User: The site I'm looking at features an aspartate midway along an acidic helix, beside a stretch of beta strand. The target is the His-Xaa-Ser system protein HxsD from Mucilaginibacter sp. OK283, and the binder is a nanobody.

Target: MNKEEKIYELSGIVLRYLTKKITENLRRLYMDVDFQENNIILTAYFETEPSCIELDLLDDIVTNSMVAIADFSVEARVKLFEDFRYDEKHDDLIFAFFDETEYDYDL

Starting nanobody: QVQLVETGGGLVQAGGSLRLSCAASGSISDILAMGWFRQAPGKEREFVATILWKSGRTYYADSVKGRFTISRDNGKNMVYLQMHSLKPEDTAIYYCAAGKYLGKLTERTADYWGQGTQVTVSS

Predicted structure:
Amino acid sequence: MNKEEKIYELSGIVLRYLTKKITENLRRLYMDVDFQENNIILTAYFETEPSCIELDLLDDIVTNSMVAIADFSVEARVKLFEDFRYDEKHDDLIFAFFDETEYDYDL
Amino acid sequence: QVQLVETGGGLVQAGGSLRLSCAASGSISDILAMGWFRQAPGKEREFVATILWKSGRTYYADSVKGRFTISRDNGKNMVYLQMHSLKPEDTAIYYCAAGKYLGKLTERTADYWGQGTQVTVSS
């Protein structure tokens, strides 16, 4: 299995654990895989500083994903969406809240 | 720049109790997890406990569940490890650790370490 196919497999597993874990404050969730260290970093961008509940919901995604992905460690970074740049490179976009300002009406 | 200073180590008889403290200072606003690791002579350093700094959620190694309790003091930037029912195999240097990633601490995600405090459990 090549790296791209492995990334798809891992993304599909993480996706299963978003159920009931998303609030309107979560704008984006990215996944990046370090195949040298067998490590997955989930980067969560929040609109405003996340609450304790929202941090625990994100930790649920991390913990449940790590149990399901036996060969990888999983952890998360927490950021504010005001610091997000659209030219960032990530292995996959797991979740994005709809943003009408990004919508291309001409397509 | 985060500094971690452990206190409270010492000699205790098997079955006894001990409370470790870790004081955090410096640029701590980015810290998301704190916890404890330990290293016995001739062994690799092993995970003991994590507390998620903001929410207070905890994780424990199986070997210490039910005997050890990690806690924090929000106002003093302190983390504690309350140890009960101590066994000779708990003898180790105990290290406080802190990290900027959310989740259970690992050697890789522990960005900051204290110098360690010795716990010796005599039979």

How should I read the comparisons?

Model: Every structure and verdict here comes from computation, not from measured binding. Each candidate is compared with the working design, the best so far. Numbering runs sequentially along each chain rather than following an antibody scheme, and all mutations are in the nanobody.

User: In CDR2, Leu52 rests against that aspartate, the target's Asp59. What does Leu52Ala do?

Model: It is predicted to impair binding. Alanine hardly reaches Asp59, and the nanobody's Ser55 loses its hydrogen bond to target Asp56. Although nearby Arg57 gains some contacts, leucine's bulk probably helps seat the loop.

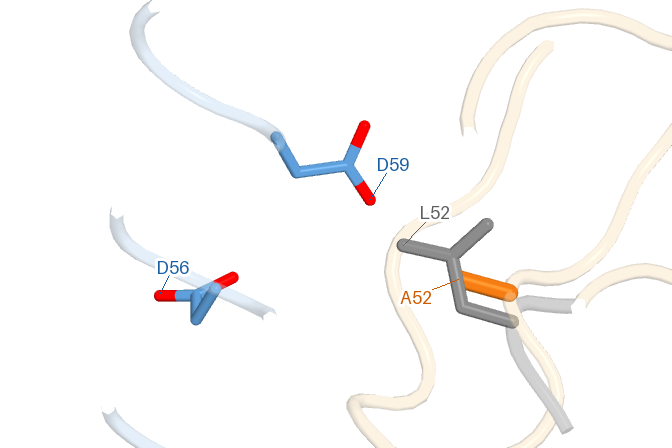
Leu52Ala near target Asp56 and Asp59, with the old side chain gray, the new one orange and target residues blue. The close-ups each come from a single predicted structure, whose polar contacts are dashed; the discussion ignores those that don't recur across predictions.

User: Arg57, also in CDR2, forms salt bridges with target Asp56, Asp59 and Asp60 and hydrogen-bonds to the Asp56 backbone. What about Arg57Asn?

Model: That is expected to hurt badly, and no reliable binding arrangement emerges. Short, neutral asparagine presumably can neither span the acidic cluster nor offset its charge.

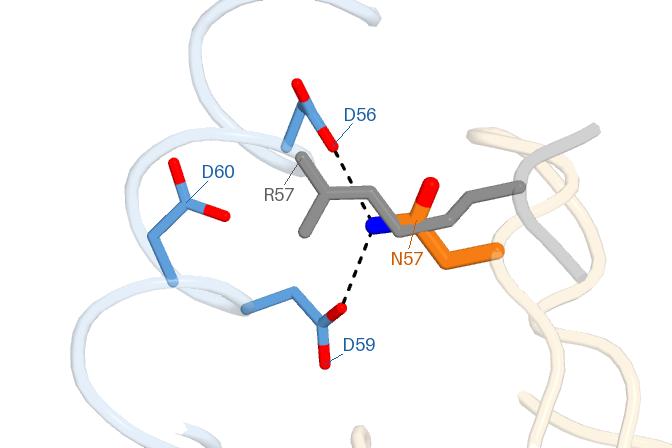
Arg57Asn near target Asp56, Asp59 and Asp60.

User: Leu32 in CDR1 touches the target's Val78. How does Leu32Tyr fare?

Model: It is predicted to improve binding and joins the working design. Tyrosine keeps Val78 and also reaches target Leu55, so the ring likely covers more of the hydrophobic surface between strand and helix.

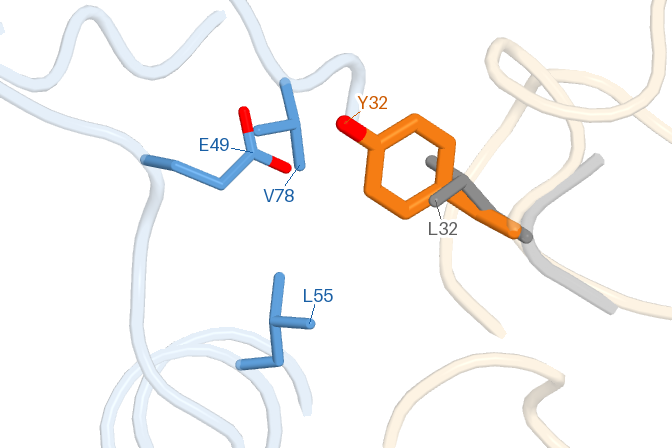
Leu32Tyr near target Glu49, Leu55 and Val78.

User: What if Leu52Glu replaces the leucine lying against target Asp59?

Model: The change is predicted to be very damaging, leaving the complex without a dependable model. A carboxylate would probably be repelled by the helix's aspartates.

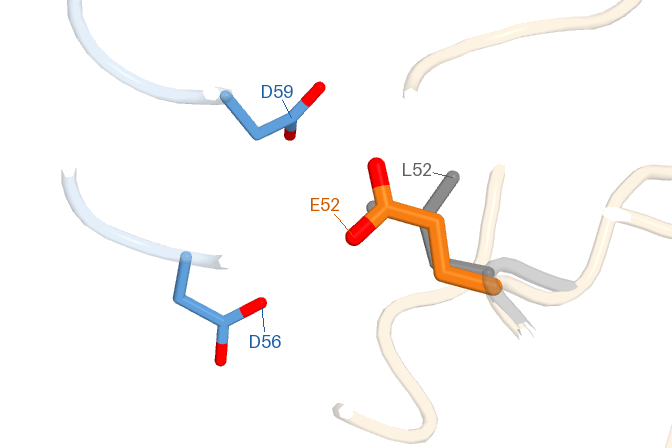
Leu52Glu laid onto the earlier design's pose, near target Asp56 and Asp59.

User: Consider Leu52Arg/Leu102Tyr/Thr109Ser. Besides Leu52's contact, this involves CDR3: Leu102 touches target Leu55, Leu58, Asp59 and Ala76, and Thr109 touches Glu75.

Model: The combination is predicted to be highly harmful. No convincing pose is found. Tyrosine may crowd the space between helix and strand, but the blame cannot be assigned to one mutation.

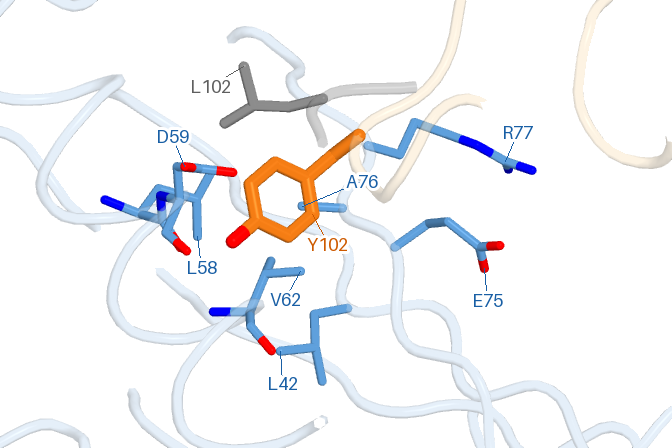
Leu102Tyr laid onto the earlier design's pose, near target residues including Leu58, Asp59, Val62 and Ala76.

User: And Leu52Thr, again at the contact with target Asp59?

Model: It is expected to hurt considerably. Threonine only grazes Asp59, reinforcing the idea that leucine's size and shape matter. The contacts don't explain why it fares so poorly.

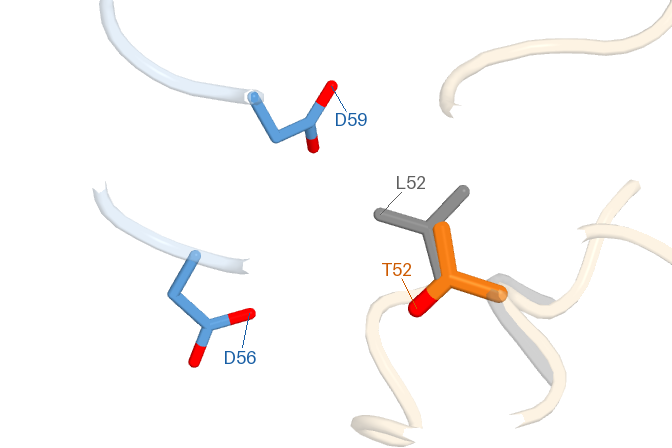
Leu52Thr near target Asp56 and Asp59.

User: Lys54 in CDR2 forms a salt bridge with target Glu49 and lies against Leu55. What happens with Lys54Arg?

Model: Binding is predicted to be impaired. Arginine keeps both interactions, so the contacts offer no clear reason.

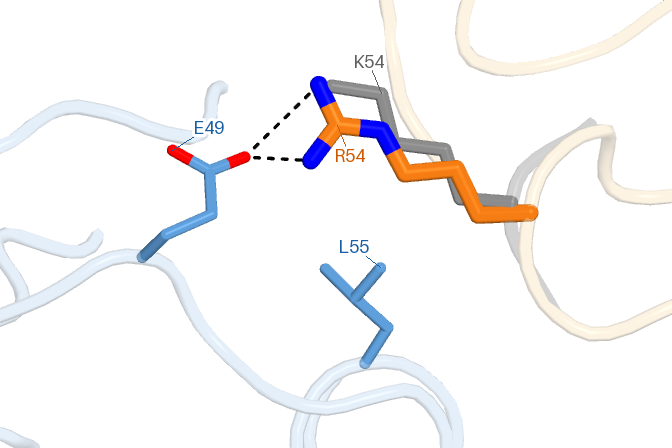
Lys54Arg near target Glu49 and Leu55.

User: How about Arg57Lys/Tyr101Arg? Arg57 holds the aspartate cluster, while Tyr101 in CDR3 covers target Ile41, Glu75, Ala76 and Arg77, hydrogen-bonding to Arg77.

Model: This pair is predicted to be severely damaging, and the nanobody's placement becomes uncertain. Arginine at 101 could repel target Arg77, though either mutation might be responsible.

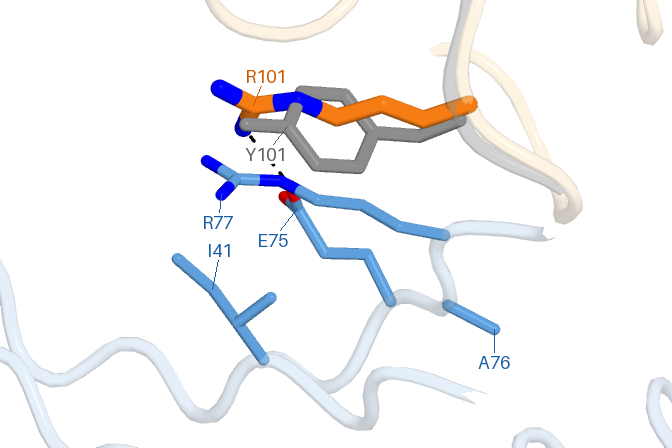
Tyr101Arg near target Ile41, Glu75, Ala76 and Arg77.

User: Then what does Arg57Lys do alone, facing target Asp56, Asp59 and Asp60?

Model: Even alone, it is expected to hurt greatly. Lysine still pairs with Asp59 and Asp60 but loses Asp56 entirely, and some contacts elsewhere in CDR2 and CDR3 disappear. Charge seems insufficient: arginine's broad guanidinium group can probably serve more partners at once.

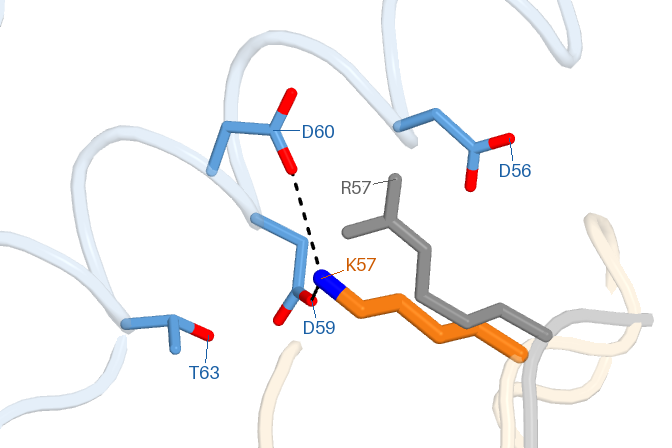
Arg57Lys near target Asp56, Asp59, Asp60 and Thr63.

User: Leu102 sits among target Leu55, Leu58 and Asp59, and both touches Ala76 and shares a backbone hydrogen bond with it. What about Leu102Val?

Model: It is predicted to be harmful. The backbone bond survives, as do the Leu58 and Asp59 contacts, but packing with Leu55 and Ala76 is lost. Valine probably underfills the space.

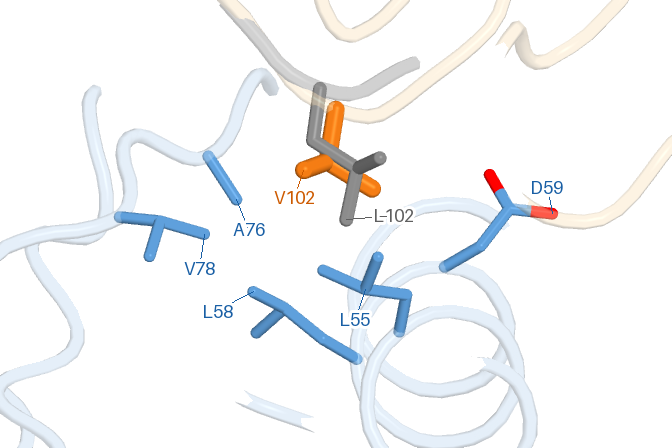
Leu102Val near target Leu55, Leu58, Asp59, Ala76 and Val78.

User: Take Ile28Leu/Thr109Asn. Ile28 in CDR1 has no lasting target contact, and Thr109 leans on target Glu75.

Model: Together they are predicted to be advantageous, and both enter the working design. Asn109 keeps its contact and adds a hydrogen bond to Glu75, while Leu28 stays off the target. That bond is a plausible cause, though neither mutation is assessed alone.

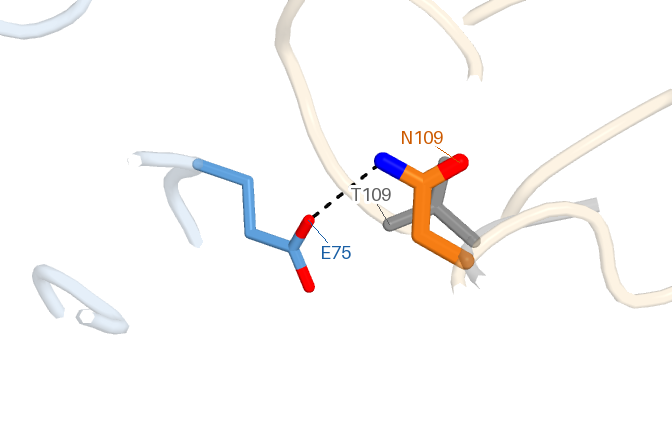
Thr109Asn near target Glu75.

User: What of Ser55Val/Tyr101Phe? Ser55 in CDR2 touches target Cys52 and hydrogen-bonds to Asp56, and Tyr101 hydrogen-bonds to Arg77 on the strand.

Model: This candidate is predicted to impair binding sharply. Valine meets target Leu55 and Asp56 instead of Cys52, and phenylalanine keeps Ile41, Glu75 and Arg77 but not Ala76. Both hydroxyls go, along with their hydrogen bonds, and either loss may matter.

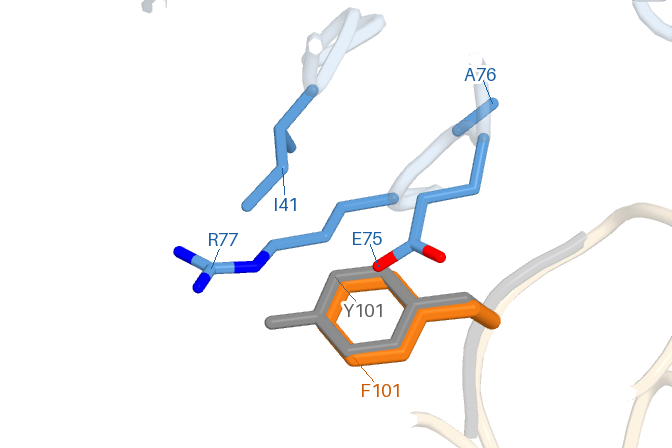
Tyr101Phe near target Ile41, Glu75, Ala76 and Arg77.

User: And Tyr32Asn/Lys54Tyr/Leu102His? All three original residues touch target Leu55, with Tyr32 also meeting Val78 and Lys54 pairing with Glu49.

Model: The set is expected to hurt a great deal, and yields no trustworthy pose. It removes a salt bridge and puts polar groups against a hydrophobic patch, so several causes are possible.

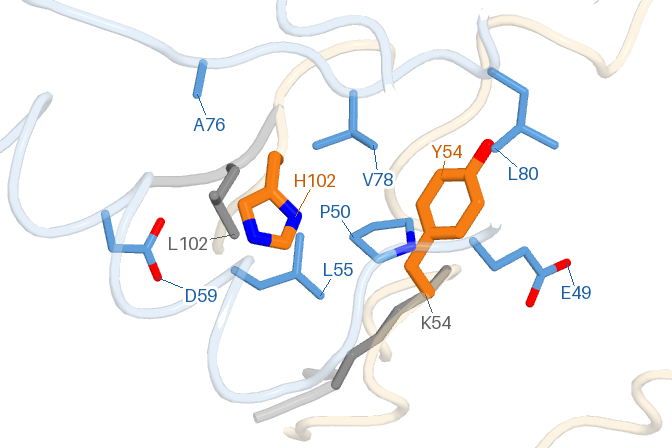
Leu102His and Lys54Tyr near target residues including Glu49, Leu55, Asp59 and Ala76.

User: Tyr32 spans target Leu55 and Val78. How does Tyr32Glu compare?

Model: It is predicted to be damaging. Glutamate retains Val78 but gives up Leu55, and its charge likely suits this nonpolar surface poorly.

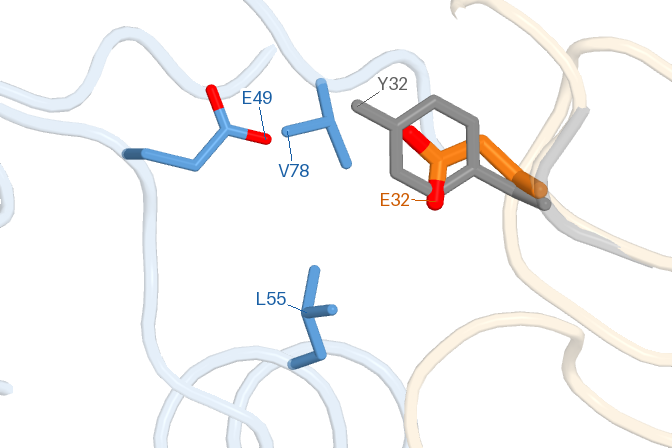
Tyr32Glu near target Glu49, Leu55 and Val78.

User: What about Ser55Leu/Tyr101Gln/Arg108Asn? Ser55 bonds to target Asp56 and Tyr101 to Arg77. Arg108 in CDR3 touches Glu37, hydrogen-bonds to Asn39 and forms a salt bridge with Glu75.

Model: That is predicted to be very harmful. The new leucine touches target Leu55, Asp56 and Asp59 without hydrogen bonding, glutamine retains only its packing with Glu75 and Arg77, and asparagine merely brushes Glu37. The nanobody's Tyr59 also loses its bond to target Asp59. The polar losses probably add up.

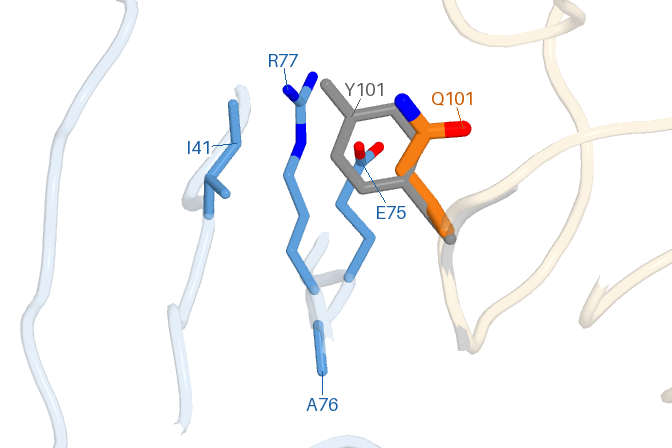
Tyr101Gln near target Ile41, Glu75, Ala76 and Arg77.

User: Consider Leu52Asn/Tyr59Thr/Asn109Arg. Leu52 touches target Asp59, Tyr59 in CDR2 hydrogen-bonds to Asp59 and Thr63, and Asn109 bonds to Glu75.

Model: Binding is predicted to be heavily impaired, with no well-defined complex. Shortening Tyr59 and replacing Leu52 may loosen the hold on the helix, so this says little about arginine at 109 itself.

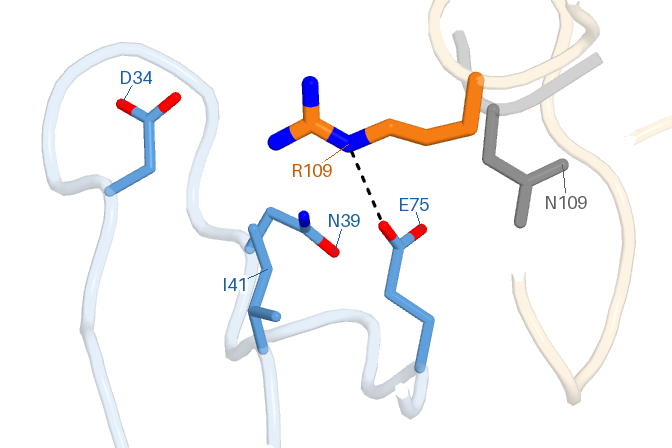
Asn109Arg near target Asp34, Asn39, Ile41 and Glu75.

User: How does Ser29Asp/Ser55Thr/Lys104Met do? Ser29 in CDR1 and Lys104 in CDR3 make no persistent target contact, while Ser55 meets target Cys52 and Asp56.

Model: It is expected to help, and all three mutations join the working design. Threonine keeps Cys52 and the Asp56 hydrogen bond while adding packing against target Leu55 and Asp56. Met104 just skims target Met66, and Asp29 stays clear. A methyl gained with the hydroxyl preserved is a reasonable explanation, but that effect isn't isolated.

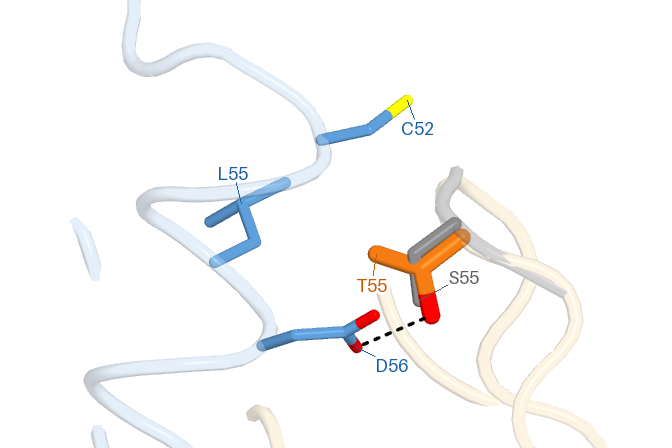
Ser55Thr near target Cys52, Leu55 and Asp56.

User: And Thr55Tyr/Arg57Gly/Tyr101Phe? Thr55 bonds to target Asp56, Arg57 bridges the aspartates, and Tyr101 bonds to Arg77.

Model: This is predicted to be strongly damaging. Tyrosine at 55 hydrogen-bonds to target Asp59 instead, glycine makes no stable contact, and phenylalanine loses Ala76 and the Arg77 bond. Given the single mutations at 57, losing arginine is probably a major cause.

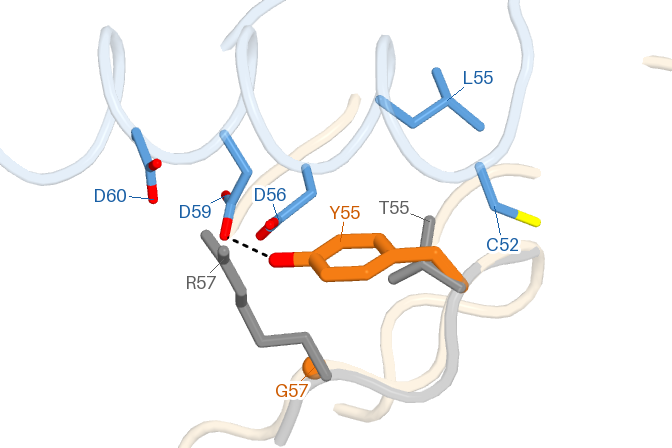
Thr55Tyr and Arg57Gly near target Cys52, Leu55, Asp56, Asp59 and Asp60.

User: Which design comes out best, and what does this target want?

Model: The best carries Ile28Leu/Ser29Asp/Leu32Tyr/Ser55Thr/Lys104Met/Thr109Asn. Its interface is modelled with confidence, and it is predicted to improve greatly on the starting nanobody.

Final nanobody: QVQLVETGGGLVQAGGSLRLSCAASGSLDDIYAMGWFRQAPGKEREFVATILWKTGRTYYADSVKGRFTISRDNGKNMVYLQMHSLKPEDTAIYYCAAGKYLGMLTERNADYWGQGTQVTVSS

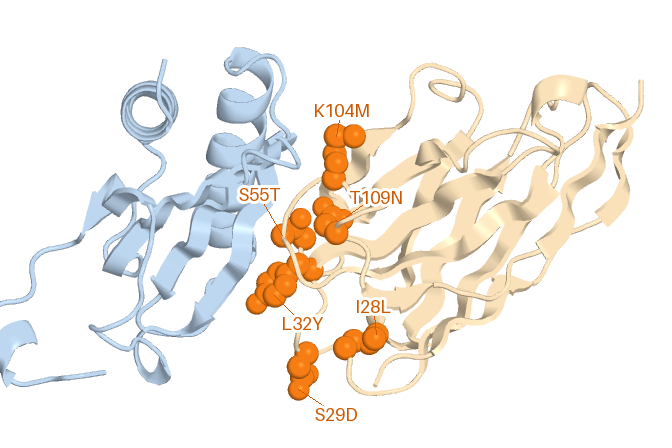
The final complex, with the target pale blue, the nanobody pale orange and side chains differing from the start as orange spheres.

Model: Against the target's acidic helix, the predictions favor arginine at nanobody position 57, reaching Asp56, Asp59 and Asp60, with leucine at 52 beside Asp59. Lysine is preferred over arginine at 54, opposite target Glu49. For the hydrophobic surface around target Leu55, Leu58 and Val78, they favor tyrosine at 32 and leucine at 102.

Less certainly, since the evidence comes from combined mutations, they favor hydrogen-bonding side chains: the nanobody's Thr55 and Tyr59 on the helix, Tyr101 by target Arg77, and Arg108 and Asn109 by target Glu75.

They argue against shrinking the leucines at 52 or 102, placing glutamate at 32 or 52, and treating lysine and arginine as interchangeable.